Engineer: Which surface of HmrR, the heavy metal resistance transcriptional regulator from Pseudomonadota, does this nanobody cover?

The target is: MKKNTDETRDGLSVSRLRGSISNRGSKSHKNLRRVDLARATGCNLETIRYYEKIGVMPEPPRSKNGYRNYQLEHLQRLGFVMRARDLGFSLAEVRELLTLVDGGMQTCAQVRNVAQKHLDDIEVKIDALVRVRGVLSHTVARCSGKQIPDCAVIDALQPVFDAA

The starting nanobody is: DVQLVESGGGLVQPGGSLRLSCAASGRTSILKNMGWFRQAPGKEREFIGAILVFLNEAYYAVSEKGRFTISRDNSKNTLYLQMNSLRPEDTAVYYCAAMRYVPNISNPRAYDYWGQGTLVTVSS

Backbone model:
């Protein structure tokens, strides 16, 4: 009877945990509405509707009364999407990750490849920001606090007028 | 940034109760989820439960049999873990954790911020 776990076959996060979490003694253990998803995740309602329209978020089941019945799994999927977007993944990359996660274990190398490409892009951005930080730090250290015509910070932000 | 500081750990007899606190400070408005984990010697970090901050909804590991209750004081940015009917196997370091998202609330890798932990010893 004891398998290693069914969760390892469902991918990265949401499916591995659905059998391990329960809600006790809370009114929202009933039905979650789209507004509850928005409040819990910080994602606005229009964006959630859009994600449903394009298939990033699955349509929730309906209750006996016909109302949408979002579940913890929907909250977690939306949280995953928002985290990936905050990390700079494009919506196309998020769809690619979700397809791999939904599809199963043989796709781990593909997930790594998507993440590696994004990491490489991030490293380039980090290097650029480090250089910007250096310029601004040096410029701020030279700033006298005078009005704008004599402000070294403003001078440093005007790239066109200095040969160097 | 966000800092988490646990308190309330200590020595307690079997059958006793203990309430742990986790004070959050810094940019706490970005937190969507706060949770409790524990780690017994030689074991992996184990999920106890978490609370969804804006819904004030608590979720627990299925293995948790109702002895523990998670609550949050919004005005103090403080998370609590009430532990009742304690047993020697509850001996562990208890960690508070928080994240900016609600993806995988029982996975410690999903949590962005961690406290240093507080030791609970249940001695027979």
């Amino acid at each position: 009877m004891k398998k290693n776990t069914d969760e390892t076959r469902d991918g990265l996060s949401v499916s591995r945990l659905r059998g391990s979490i329960s809600n006790r003694g809370s009114k929202s253990h009933k039905n979650l509405r789209r507004v509850d998803l928005a409040r819990a995740t910080g994602c606005n309602l229009e964006t959630i509707r859009y994600y449903e329209k394009i298939g990033v978020m699955p349509e929730p089941p309906r209750s006996k009364n016909g109302y949408r019945n979002y579940q913890l799994e929907h909250l977690q999927r939306l949280g995953f999407v928002m985290r990936a977007r905050d990390l700079g993944f494009s919506l196309a990359e998020v769809r690619e990750l979700l397809t791999l996660v939904d599809g199963g274990m043989q796709t781990c190398a593909q997930v790594r490849n998507v993440a590696q490409k994004h990491l490489d892009d991030i490293e380039v951005k980090i290097d650029a920001l480090v250089r910007v930080r250096g310029v601004l730090s040096h410029t701020v250290a030279r700033c006298s606090g005078k009005q704008i015509p004599d402000c070294a910070v403003i001078d440093a932000l005007q790239p066109v007028f200095d040969a160097a | 940034d966000v800092q988490l500081v646990e308190s309330g750990g200590g020595l307690v007899q079997p059958g006793g109760s203990l309430r742990l606190s986790c004070a959050a400070s810094g940019r706490t408005s970005i937190l969507k989820n706060m949770g409790w984990f524990r780690q017994a010697p030689g074991k992996e970090r184990e999920f106890i439960g978490a609370i969804l901050v804006f819904l004030n909804e608590a979720y627990y590991a299925v293995s948790e049999k109702g002895r523990f209750t998670i609550s949050r004081d919004n005005s103090k940015n403080t998370l609590y873990l009430q532990m009742n009917s304690l047993r020697p196997e509850d001996t562990a370091v208890y960690y508070c954790a928080a994240m900016r998202y609600v993806p995988n609330i029982s996975n410690p890798r999903a949590y962005d911020y961690w406290g240093q932990g507080t030791l609970v010893t249940v001695s027979s």

Analyst: It covers two helical patches and a loop near the target's N-terminus. CDR1 and CDR2 meet one patch, CDR3 meets the other, and the loop runs alongside CDR2 and the adjoining framework. Nothing here is measured: structures and binding effects alike are computed predictions. Numbering is sequential along each chain and follows no antibody scheme.

Engineer: With that design as the baseline, what does Phe54 to Ala in CDR2 do?

Analyst: It is predicted to boost binding greatly. Phe54 rests against the target's Arg39, while Ala54 keeps that contact and adds a backbone hydrogen bond to it. The binder's Leu55 now reaches Arg39 too, and a backbone hydrogen bond to target Gln76 passes from Pro103 to Ile105 in CDR3. Removing the ring probably lets CDR2 settle closer to the helix. This mutant becomes the baseline.

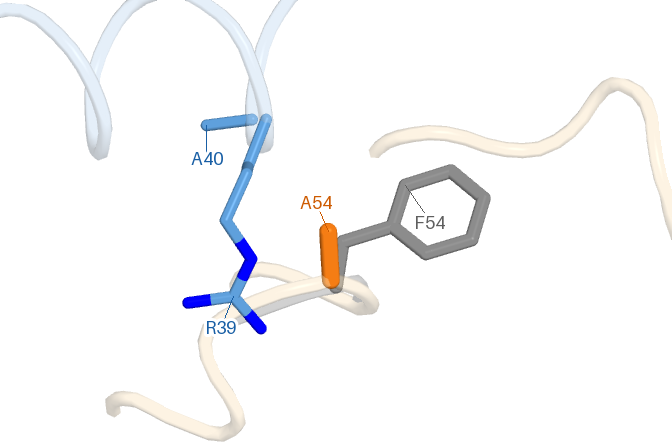
Phe54 to Ala beside target Arg39 and Ala40, with the old side chain gray, the new one orange and target residues blue. These views use one predicted model apiece and draw its polar contacts as dashes; the description keeps to bonds found in a majority of the models.

Engineer: How about Leu55 to Asp with Glu57 to Thr, both in CDR2?

Analyst: The pair is predicted to diminish binding sharply. In the baseline, Leu55 lies against target Asp36, Arg39 and Ala40, and Glu57 hydrogen-bonds to target Ser26. The mutant cannot be placed reliably. A carboxylate near Asp36 could be repelled, but the two effects aren't separated here.

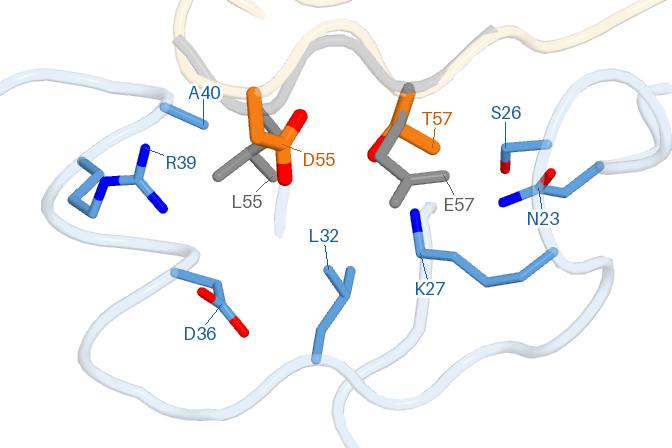
Leu55 to Asp and Glu57 to Thr, overlaid on the baseline pose near target Ser26, Asp36, Arg39 and Ala40.

Engineer: And Tyr59 to Phe, at the end of CDR2?

Analyst: That is predicted to diminish binding, so tyrosine stays. Either ring contacts the target's Ile21, Asn23 and Leu72. Elsewhere, binder Asn104 gains a backbone hydrogen bond to target Gln76, while framework Glu64 loses its salt bridge to target Arg24. That loss may matter, though the local contacts don't explain why the hydroxyl helps.

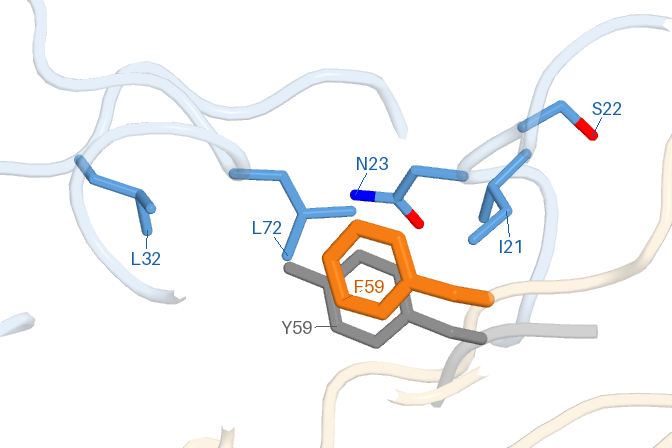
Tyr59 to Phe among target Ile21, Asn23 and Leu72.

Engineer: What if Leu55 to Asn comes with Pro103 to Leu in CDR3?

Analyst: Predicted binding is about the same, and the baseline stands. Asn55 gives up leucine's helix contacts and only grazes target Leu32. Leu103 meets target Gly79 and Arg83, where proline meets Phe80. The binder also loses Ala54's backbone bond to Arg39, along with Ala110's backbone bond and Asp112's salt bridge to Arg83. The substitutions could be individually neutral or could cancel.

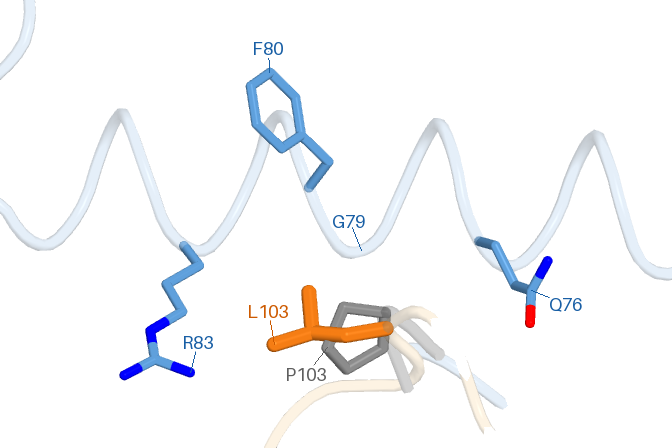
Pro103 to Leu near target Gly79, Phe80 and Arg83.

Engineer: What about Glu57 to Ile?

Analyst: It leaves modelled binding essentially unchanged and isn't kept. Glutamate's hydrogen bond to target Ser26 gives way to glancing contacts with Asn23, Ser26 and Leu32, and framework Phe68 loses its backbone bond to target Arg24. The glutamate's bond seems dispensable.

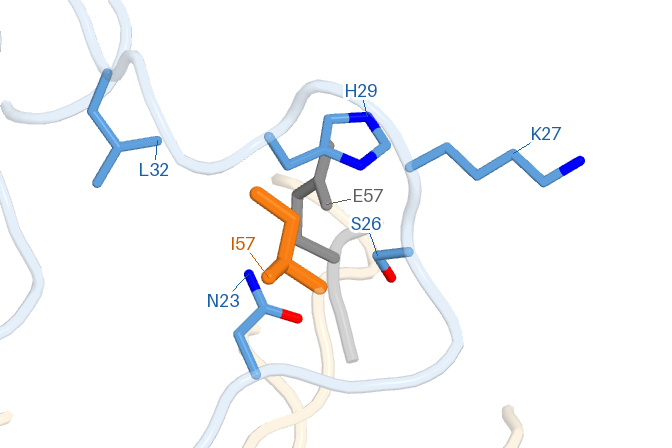
Glu57 to Ile near target Asn23, Ser26 and Leu32.

Engineer: How does Ala54 to Trp fare?

Analyst: It is expected to diminish binding severely. Alanine sits against target Arg39 and bonds to it through the backbone, whereas the tryptophan mutant has no dependable placement. The indole is probably too bulky for such a close approach, which fits alanine also outdoing phenylalanine.

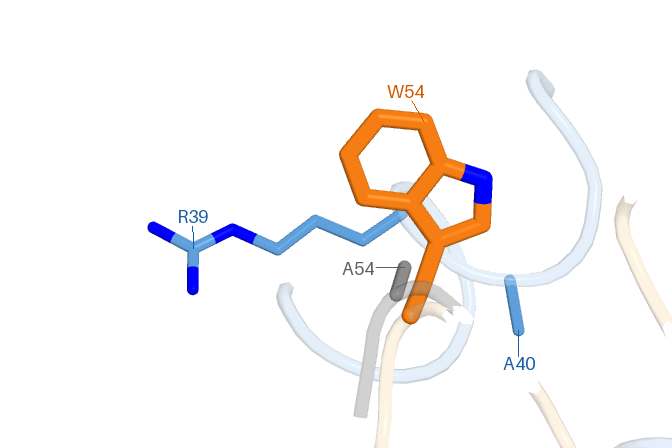
Ala54 to Trp beside target Arg39 and Ala40.

Engineer: And Lys32 to Ser in CDR1, together with Ala54 to Asp?

Analyst: Predicted binding is greatly diminished. The baseline has Lys32 against target Thr41 and Ala54 against Arg39, but the mutant's pose is too uncertain to assign contacts. Serine may fall short of Thr41, or aspartate may be costly to bury, even near an arginine. Neither can be blamed alone.

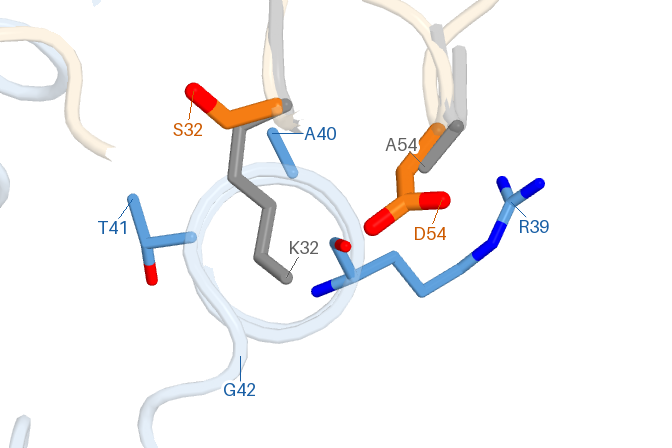
Lys32 to Ser and Ala54 to Asp, overlaid on the baseline pose near target Arg39, Ala40 and Thr41.

Engineer: What does Pro103 to Leu do by itself?

Analyst: It is predicted to boost binding, and it joins Ala54 in the baseline. Leucine keeps proline's contact with target Phe80 and extends to Gly79 and Arg83. Broader nonpolar coverage of the helix apparently outweighs losing the bonds from binder Ala110 and Asp112 to Arg83. This also suggests that Asn55 cancels the benefit in the earlier pair.

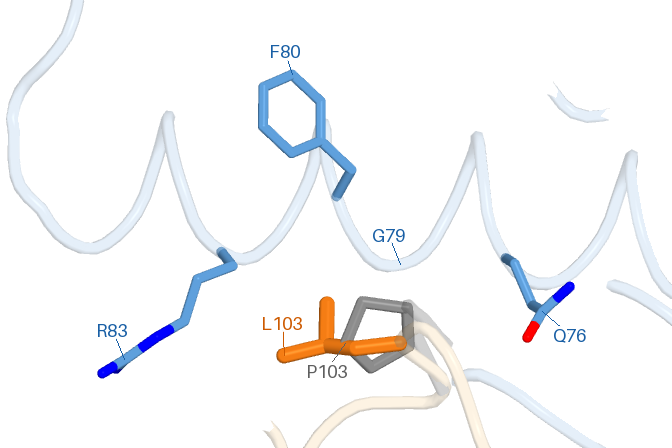
Pro103 to Leu with target Gln76, Gly79, Phe80 and Arg83.

Engineer: What about Ala58 to Thr in CDR2?

Analyst: Computed binding hardly moves, so alanine stays. It only skims the target loop at Asn23, Arg24 and Gly25. Threonine adds an equally faint contact with Ser22, and its hydroxyl finds no evident partner.

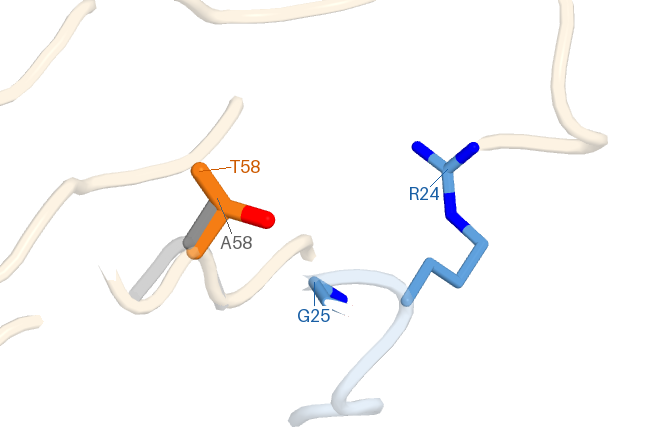
Ala58 to Thr beside target Arg24 and Gly25.

Engineer: Suppose Asn33 to Val in CDR1 accompanies Glu57 to Ile.

Analyst: Together they are predicted to boost binding, and both enter the baseline. Glu57 only brushes target Asn23 and Ser26 in the preceding baseline, whereas Ile57 rests against His29. Binder Phe47 gains contact with target Ile21, and binder Val102 with Thr41. Neither residue at position 33 touches the target steadily, so valine may act by shaping the binder's loops. Ile57 alone is neutral on an earlier baseline, but no mutant isolates Val33, so the credit goes to the pair.

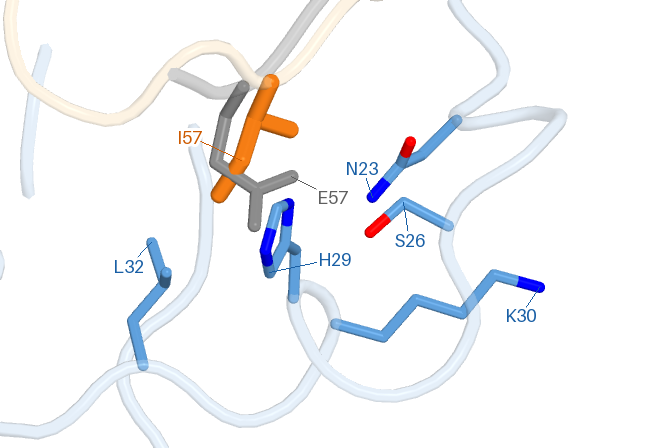
Glu57 to Ile near target Asn23, Ser26 and His29.

Engineer: How does Asn104 to Asp in CDR3 compare?

Analyst: No real change in binding is predicted. Asparagine lightly touches target Ser13, Leu17 and Gln76, and aspartate does likewise with Val14, Leu17 and Gln76. So loose a fit probably accommodates the charge. Asn104 remains.

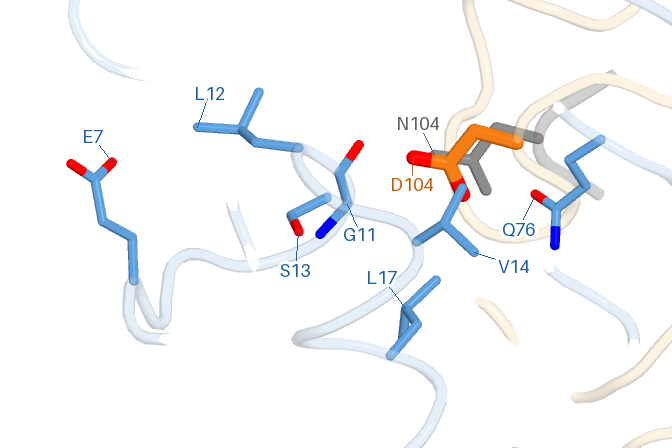
Asn104 to Asp near target Ser13, Val14, Leu17 and Gln76.

Engineer: And Leu103 to Ile?

Analyst: Modelled binding holds level, and leucine is retained. Both isomers cover the target's Gly79, Phe80 and Arg83, suggesting that nonpolar bulk matters more here than where the side chain branches.

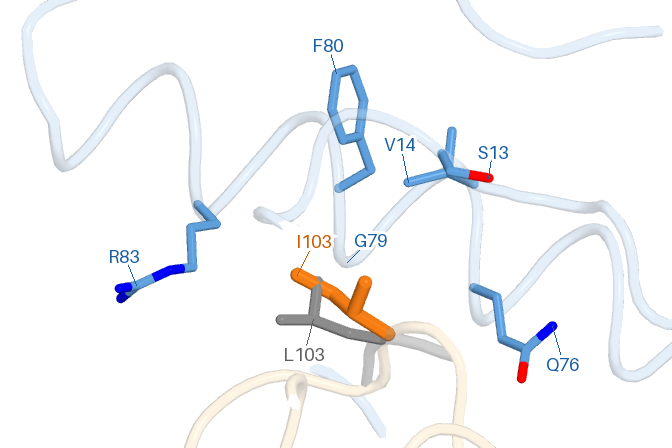
Leu103 to Ile beside target Gly79, Phe80 and Arg83.

Engineer: What happens with Ile105 to Val, also in CDR3?

Analyst: The mutant is expected to bind about as well, and the baseline stays. Valine keeps the backbone hydrogen bond to target Gln76 but loses isoleucine's contacts with Ile21 and Leu72. Binder Arg100 also no longer sits close to the target's like-charged Arg83. That relief may compensate, or the backbone bond may be what counts.

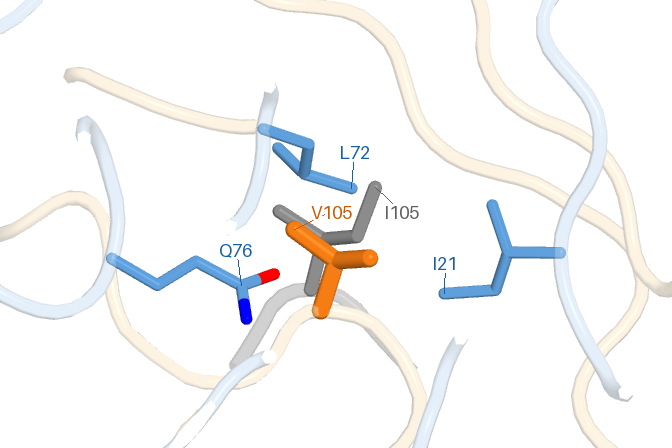
Ile105 to Val among target Ile21, Leu72 and Gln76.

Engineer: What about combining Leu103 to Ile and Asn104 to Asp?

Analyst: The combination neither boosts nor diminishes predicted binding appreciably, and isn't carried forward. Ile103 covers the same target residues as leucine, while Asp104 grazes Leu17 and Gln76 without asparagine's faint touch on Ser13. The neighbors show no sign of cooperating.

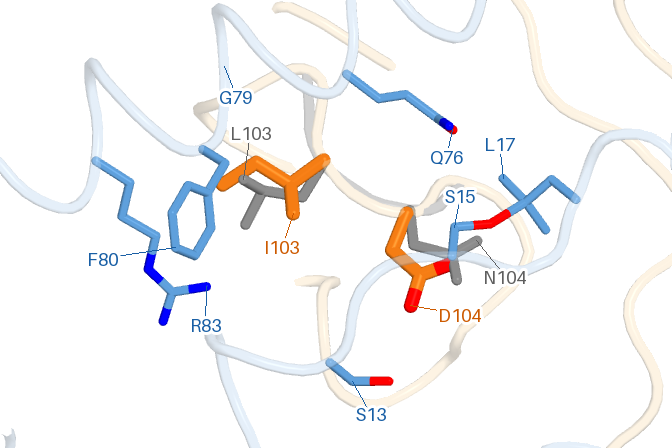
Leu103 to Ile and Asn104 to Asp near target Leu17, Gln76, Phe80 and Arg83.

Engineer: And Ile57 to Thr?

Analyst: Binding is predicted to stay much the same, so isoleucine remains. Threonine loses the contact with target His29 and merely brushes Asn23 and Ser26, so His29 seems to contribute little. This tolerance also points to Asp55 as the likelier problem in its pairing with Thr57, although the baselines differ.

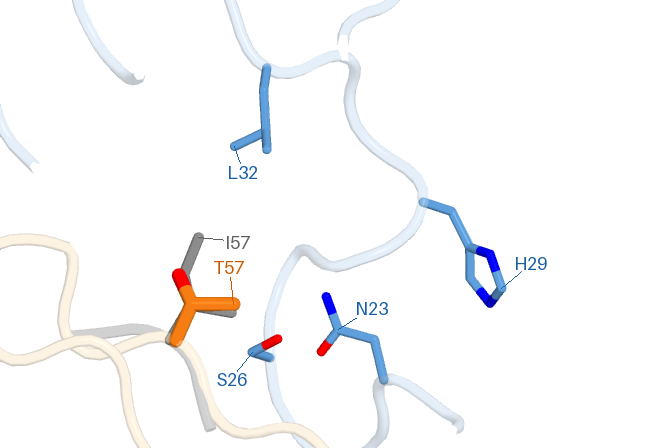
Ile57 to Thr near target Asn23, Ser26 and His29.

Engineer: What does Arg100 to Ser in CDR3 do?

Analyst: It makes little difference to computed binding, and isn't adopted. Arginine puts a positive charge near target Arg83, while serine has no lasting target contact. Any repulsion is presumably weak, perhaps because water screens it.

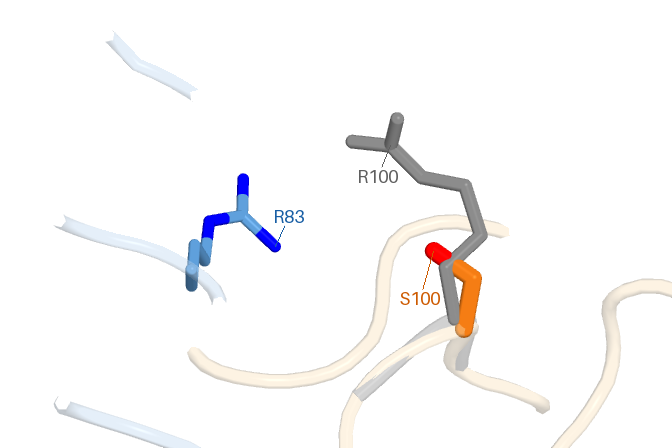
Arg100 to Ser near target Arg83.

Engineer: How about Leu55 to Trp with Ala58 to Lys?

Analyst: They are predicted to diminish binding substantially. Trp55 keeps leucine's contacts with target Asp36 and Arg39 but trades Ala40 for Lys30. Lys58, like alanine, only skims the target loop, though it extends to Gly25 and Ser26. Binder Ala54 and Tyr101 gain contacts with Ala40 and Gly79, respectively. However, binder Val102 leaves Thr41, and Ile105 loses both Leu72 and its bond to Gln76. Added bulk in CDR2 may shift the nanobody and unseat part of CDR3, though either substitution could be responsible.

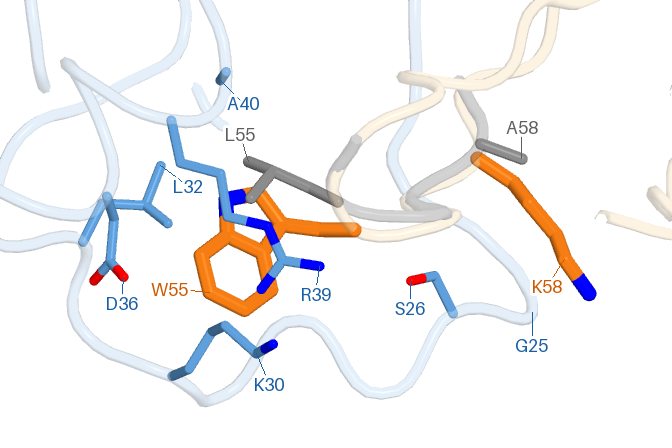
Leu55 to Trp and Ala58 to Lys near target Gly25, Ser26, Lys30, Asp36 and Arg39.

Engineer: Which design ranks best overall?

Analyst: The one carrying Asn33 to Val, Phe54 to Ala, Glu57 to Ile and Pro103 to Leu. Together these are predicted to boost binding greatly over the start, with a confidently modelled interface.

Its sequence is: DVQLVESGGGLVQPGGSLRLSCAASGRTSILKVMGWFRQAPGKEREFIGAILVALNIAYYAVSEKGRFTISRDNSKNTLYLQMNSLRPEDTAVYYCAAMRYVLNISNPRAYDYWGQGTLVTVSS

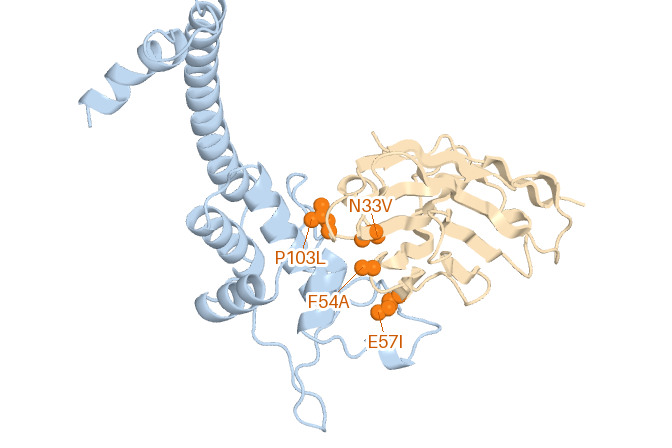
The whole final complex, with the target pale blue, the binder pale orange and side chains that differ from the start as orange spheres.

Engineer: So what does this target want from a binder?

Analyst: Against the target helix around Arg39, the predictions favor a small, uncharged residue at binder position 54 and leucine at 55. On the helix around Phe80, they favor leucine or isoleucine at binder position 103, flanked by Tyr101 hydrogen-bonding to target Asp86 and the backbone of 105 bonding to Gln76.

Along the target loop, binder Tyr60 and Val62 pair backbone to backbone with Ser22 and Ser20, and position 59 does better with tyrosine than phenylalanine. Val33 and Ile57 are favored as a pair, although 57 also accepts threonine, and 58, 100 and 104 tolerate threonine, serine and aspartate, respectively.

The predictions argue against large aromatic rings at 54. Less certainly, because the evidence comes from paired substitutions, they also disfavor aspartate at 54 and polar or oversized replacements for Leu55.